Reshaping a nanobody against a Trm112 family protein

The target is a Trm112 family protein, or possibly one domain of it: MNSELLEIICCPETKQELLLAERDVVRKINRSIRDGAIKNRGGETVKERIDGGLIRKDGTVLYPIRKDIPILLIDESIKL

The starting binder is a nanobody of 124 residues: QVQLQESGGGLVQAGGSLKLSCTASGLTSKILGMGWFRQIARKKREFVASIQNIRDRINYLDSVKGRFIISRDDAKNTLYLQMNSLKPEDTAVYYCAAATELGILTSESDFDYWGQGTQVTVSS

The site on the target combines helical residues (D24, V25, K28, I29, S32 and D35) with loop residues (G36, A37, I38, G59, T60, K79 and L80). The nanobody meets it mainly through its three variable loops, CDR1, CDR2 and CDR3. Numbering is sequential along each chain and follows no antibody scheme.

All structures and binding outcomes here come from modeling the two proteins together, and none is measured. Each step makes one substitution in the binder and compares it with the parent, the best design up to that point.

1. Is it true that K30H would leave binding unaffected? K30, in CDR1, hydrogen-bonds to the backbone of target G36 and rests against target A37. Result: No, binding is predicted to rise. Histidine keeps the A37 contact and bonds to the backbone of target D35 instead. Its compact ring may suit this end of the helix better than a long, flexible lysine. K30H is carried forward.

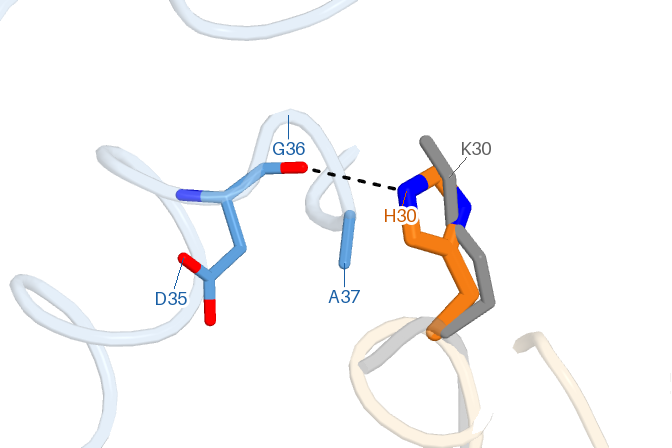
K30H beside target D35, G36 and A37, with the old side chain gray, the new one orange and target residues blue, as in all the close-ups. Each close-up shows one of several predicted models, with close polar atoms joined by dashes; the description keeps to bonds found in a majority of the models.

2. Could L102H give the binder a tighter hold? L102, in CDR3, lies against target K79 and L80, and its backbone hydrogen-bonds to K79. Result: No, the predicted hold is much looser. The model finds no reliable way to dock this variant. A polar ring is probably a poor replacement for leucine against L80 and the greasy stem of K79. L102 stays.

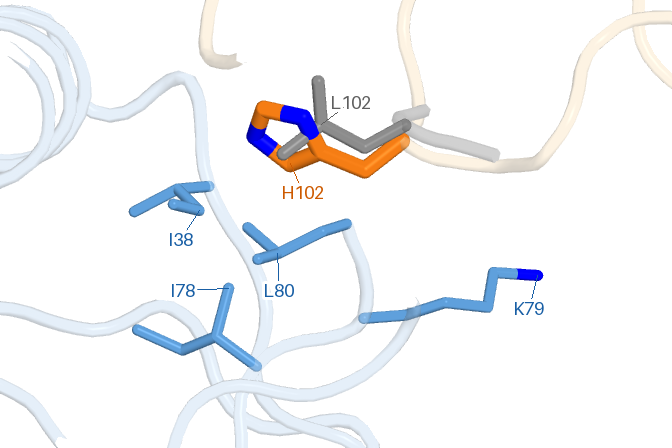
L102H with target I38, I78, K79 and L80.

3. Quick check on D56L: gain, loss, or wash? D56, in CDR2, forms a salt bridge with target K28. Result: A large predicted loss. The variant has no dependable placement on the target. Leucine removes the charge and puts a branched hydrocarbon beside a charged lysine, and this step alone cannot tell which matters more. The parent keeps D56.

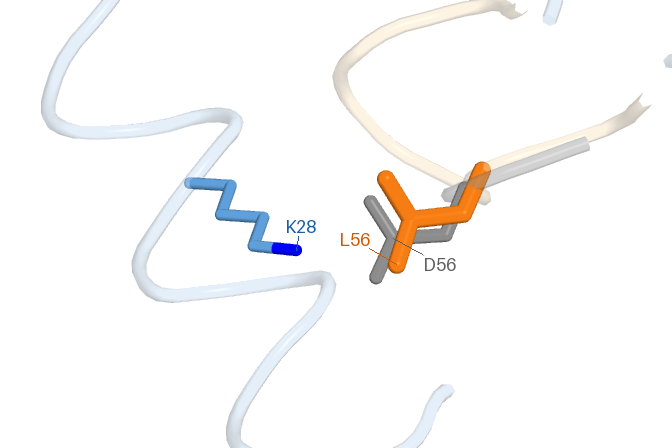
D56L next to target K28.

4. Does L32F tend to improve or spoil binding? Binder L32, in CDR1, only grazes target S32, A37 and I38. Result: It tends to spoil predicted binding. Phenylalanine packs against all three, binder N53 gains a backbone hydrogen bond to target K28, and binder L102 reaches target I38. But binder S29 and H30 lose their contacts with target D35, and binder E101 loses its salt bridge to target K79. The larger ring seems to fill its own spot by shifting the rest of the interface, so it is dropped.

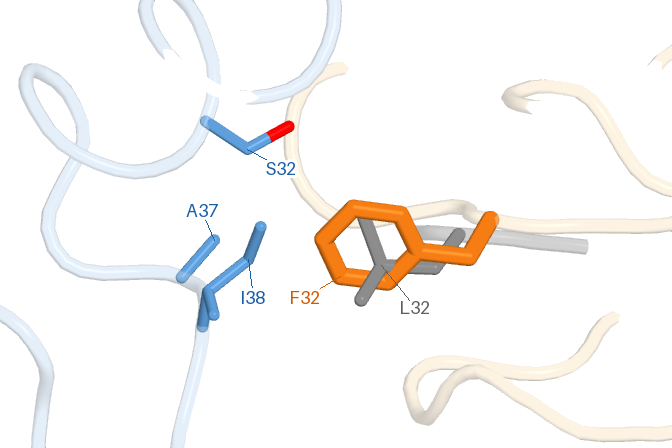
L32F with target S32, A37 and I38.

5. What does R55V do to binding? Binder R55, in CDR2, leans on target V25 and L80 and hydrogen-bonds to the backbone of target G59. Result: It greatly enhances predicted binding. Valine keeps only the V25 contact, and binder L102 stops packing against target K79. The lost contacts make this surprising, but V25 and L80 are hydrophobic, and a small nonpolar side chain plausibly sits among them at less cost than a long, charged one. R55V joins K30H in the parent.

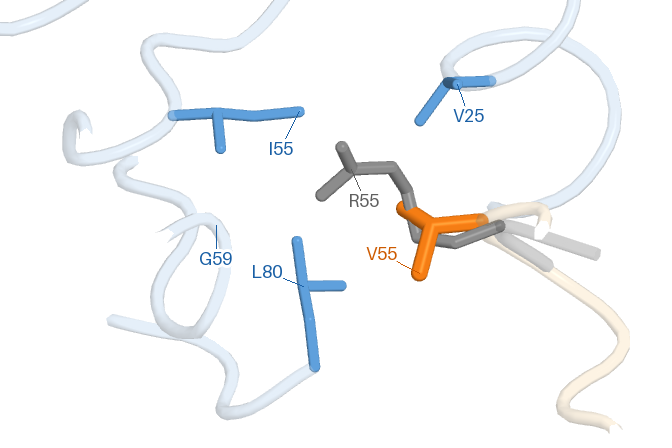
Binder R55V with target V25, I55, G59 and L80.

6. Is it true that L32I would make no difference? In this parent, binder L32 sits against target I38. Result: No, predicted binding drops sharply. Isoleucine only brushes target S32. Binder N53 gains the backbone bond to target K28, but three contacts go: binder S29 with target D35, binder H30 with target A37, and the backbone bond from binder L102 to target K79. Isoleucine branches closer to the backbone than leucine does, which may change how CDR1 sits. L32 stays.

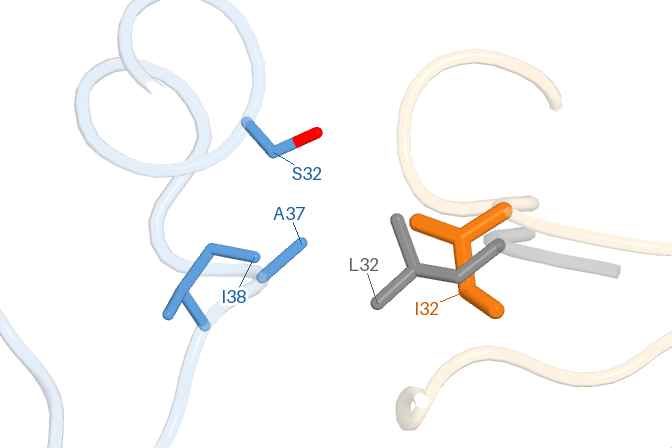
L32I with target S32, A37 and I38.

7. Could R57D tighten the binder's hold? R57, in CDR2, hydrogen-bonds to the backbone of target G59 and L80. Result: No, a far looser hold is predicted. No convincing complex emerges. Arginine has the reach and the hydrogen-bond donors to engage backbone oxygens, whereas aspartate is short, negative and likely to be repelled by them. R57 is retained.

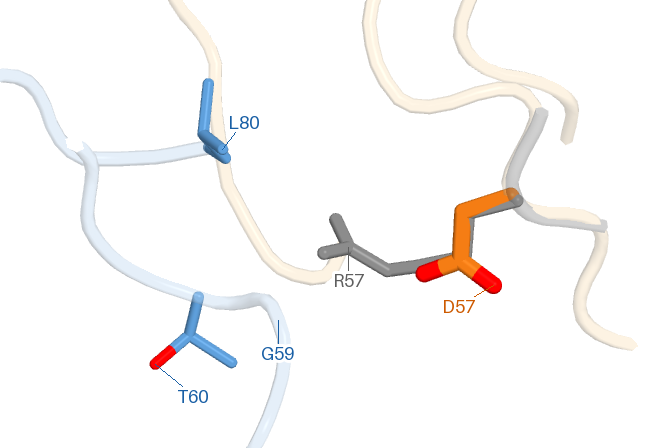
R57D overlaid on the parent's pose, with target G59, T60 and L80.

8. Is D56Q a gain, a loss, or a wash? Binder D56 still makes its salt bridge with target K28. Result: A predicted wash. Glutamine makes only slight contact with K28, and binder L102 packs against target K79 again. So the salt bridge appears dispensable, and the trouble with leucine in step 3 more likely came from its greasiness or shape, although the parent was different then. D56 remains.

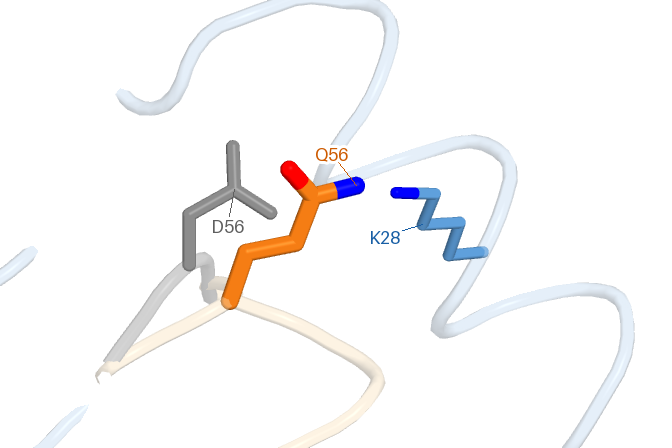
D56Q next to target K28.

9. Would I54T improve binding or spoil it? I54, in CDR2, nestles against K28 and I29 on the target's helix. Result: It is predicted to spoil it badly. Threonine keeps the I29 contact but no longer packs against K28, and a new backbone hydrogen bond from binder N53 to K28 does not compensate. Being smaller and more polar, threonine probably covers too little of this nonpolar surface. I54 stays.

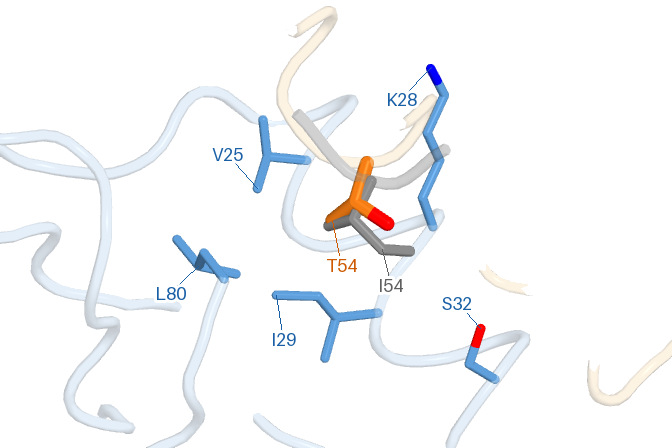
I54T with target V25, K28, I29, S32 and L80.

10. How does Q52N affect binding? Q52, in CDR2, just brushes target L80. Result: It enhances predicted binding. Asparagine touches L80 just as lightly, and binder L102 regains its packing against target K79. That packing also returned in step 8 without benefit, so the contacts do not really explain the gain. The same amide on a shorter side chain may simply fit better. Q52N is carried forward with K30H and R55V.

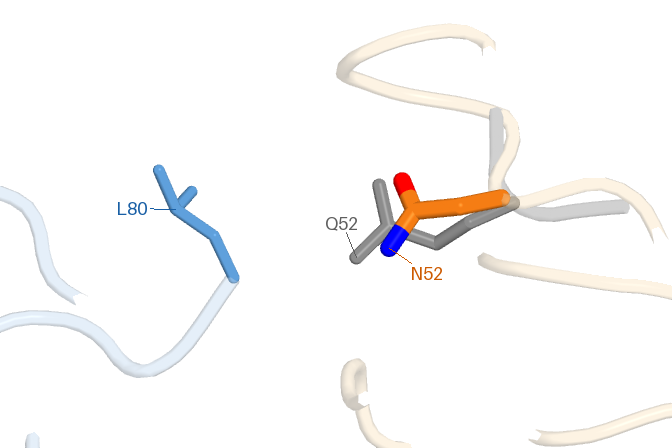
Q52N near target L80.

11. Is it true that S109E would leave binding as it is? S109, in CDR3, has no lasting contact with the target. Result: Yes, predicted binding is essentially unaffected. Glutamate makes no lasting contact either, so the added charge probably lies too far from the target to matter. The parent keeps S109.

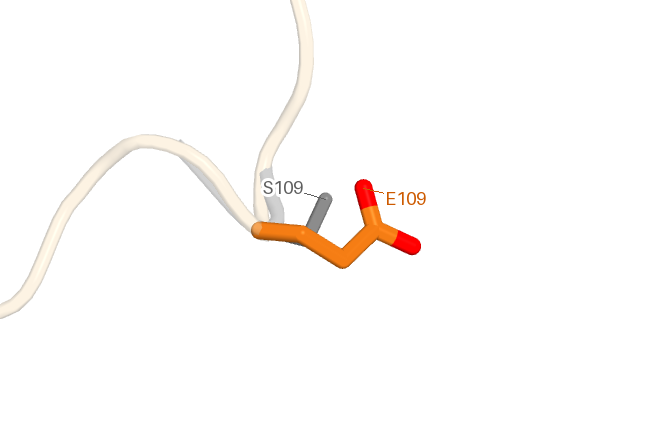
S109E, with no target residue close enough to be drawn.

12. Could E101Q give a tighter hold? E101, in CDR3, forms a salt bridge with target K79 in the starting design but only skims it in this parent. Result: No, the predicted hold stays similar. Glutamine skims K79 in the same way, which suggests that the negative charge contributes little here. E101 stays.

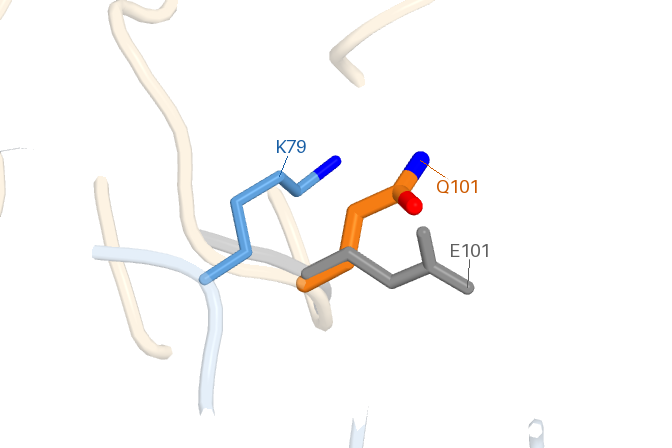
E101Q near target K79.

13. Quick check on I54K: gain, loss, or wash? Binder I54 is still seated against target K28 and I29. Result: A large predicted loss. The model cannot settle on a bound arrangement. Lysine would put a positive charge on a nonpolar patch and right beside the positive K28. Together with threonine's showing in step 9, this suggests that the position needs hydrophobic bulk. I54 is kept.

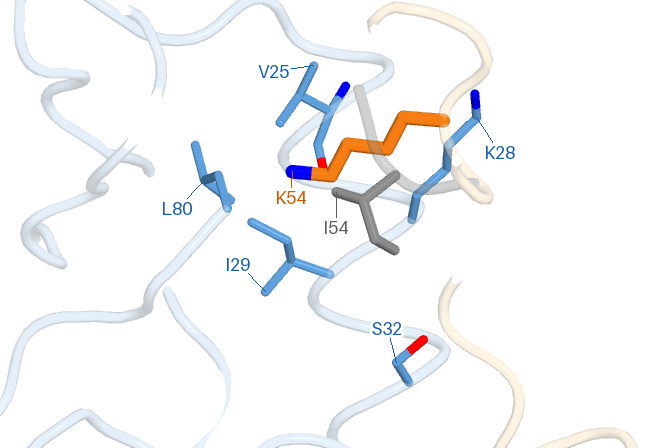
I54K overlaid on the parent's pose, with target V25, K28, I29, S32 and L80.

14. Does L32I help or hurt now that the parent carries N52? Here binder L32 lightly touches target S32, A37 and I38. Result: It hurts predicted binding severely, as it did before. Isoleucine again only brushes target S32, and binder S29 again loses target D35. That contact disappears in every variant tried at position 32, so leucine may matter mostly for keeping CDR1 in place. L32 stays.

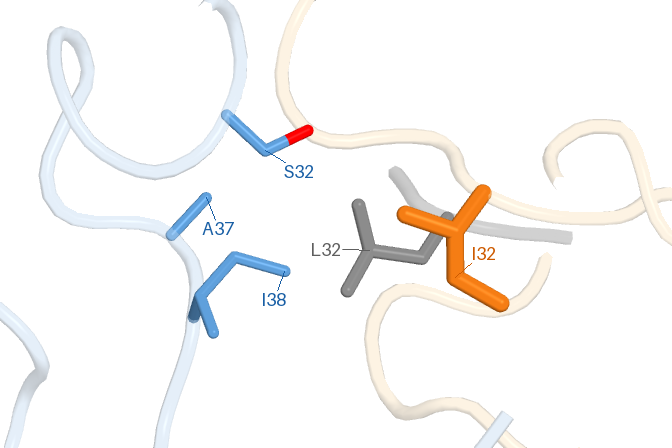
L32I in the N52 parent, with target S32, A37 and I38.

15. What does N52Y do to binding? Binder N52 makes only glancing contact with target L80. Result: It strongly impairs predicted binding. No trustworthy docked structure is found. A light contact need not mean spare room, and tyrosine's ring may crowd L80 or the binder's own loops. N52 is retained.

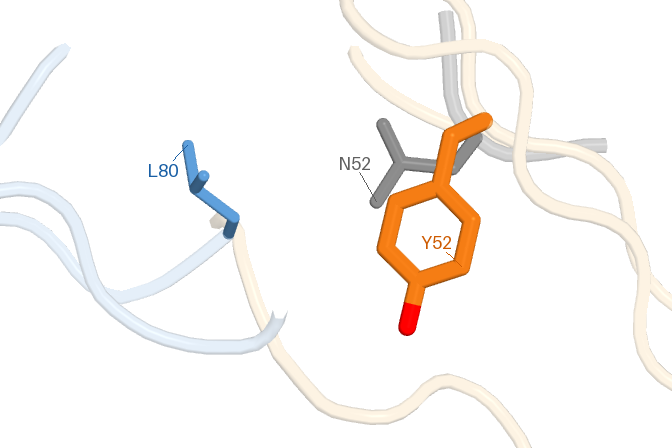
N52Y near target L80.

16. Is it true that N52F would leave binding unaffected? The residue replaced is again binder N52, at the edge of target L80. Result: No, predicted binding falls steeply. This variant also lacks a reliable placement. Phenylalanine is tyrosine without the hydroxyl, so the likely problem in both is the bulky ring or the loss of the amide. N52 stays.

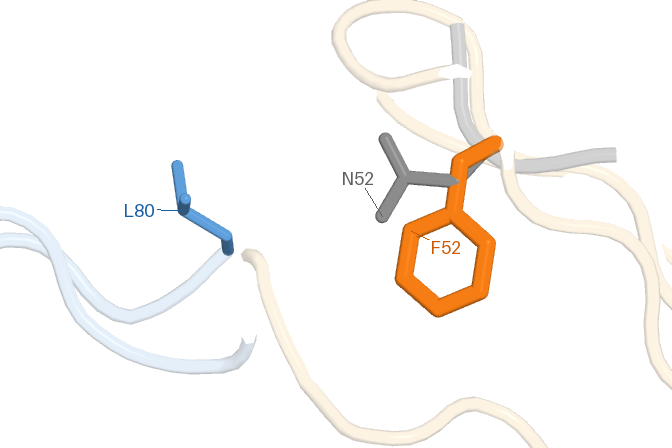
N52F near target L80.

The best design overall carries K30H, Q52N and R55V: QVQLQESGGGLVQAGGSLKLSCTASGLTSHILGMGWFRQIARKKREFVASINNIVDRINYLDSVKGRFIISRDDAKNTLYLQMNSLKPEDTAVYYCAAATELGILTSESDFDYWGQGTQVTVSS

It is predicted to bind far better than the starting nanobody, and its interface is modeled with confidence.

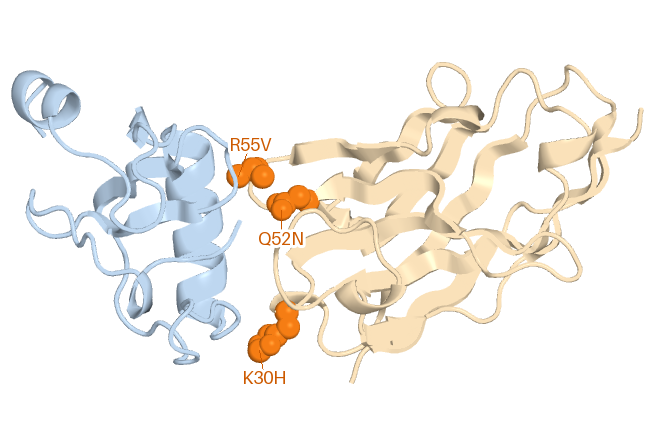
The whole final complex, with the target pale blue, the binder pale orange and the side chains that differ from the start as orange spheres.

What does this target want from a binder? The predictions favor a hydrophobic center made of modestly sized side chains. Binder I54 covers target K28 and I29, binder V55 lies against target V25 and L80 in the final model, and binder L102 packs against target K79 and L80 while bonding to K79 through its backbone.

Around that center, they favor hydrogen bonds to the target's backbone, from binder R57 to G59 and L80 and from binder H30 to D35. Leucine is preferred at binder position 32, apparently because it keeps binder S29 against target D35, and a small amide is preferred at 52. The salt bridges seem less important: glutamine does about as well as the acid at binder positions 56 and 101. Position 109, away from the target, tolerates glutamate.

The predictions argue against aromatic rings at binder positions 32 and 52, isoleucine at 32, polar or charged replacements at 54 and 102, arginine at 55, leucine at 56 and charge reversal at 57.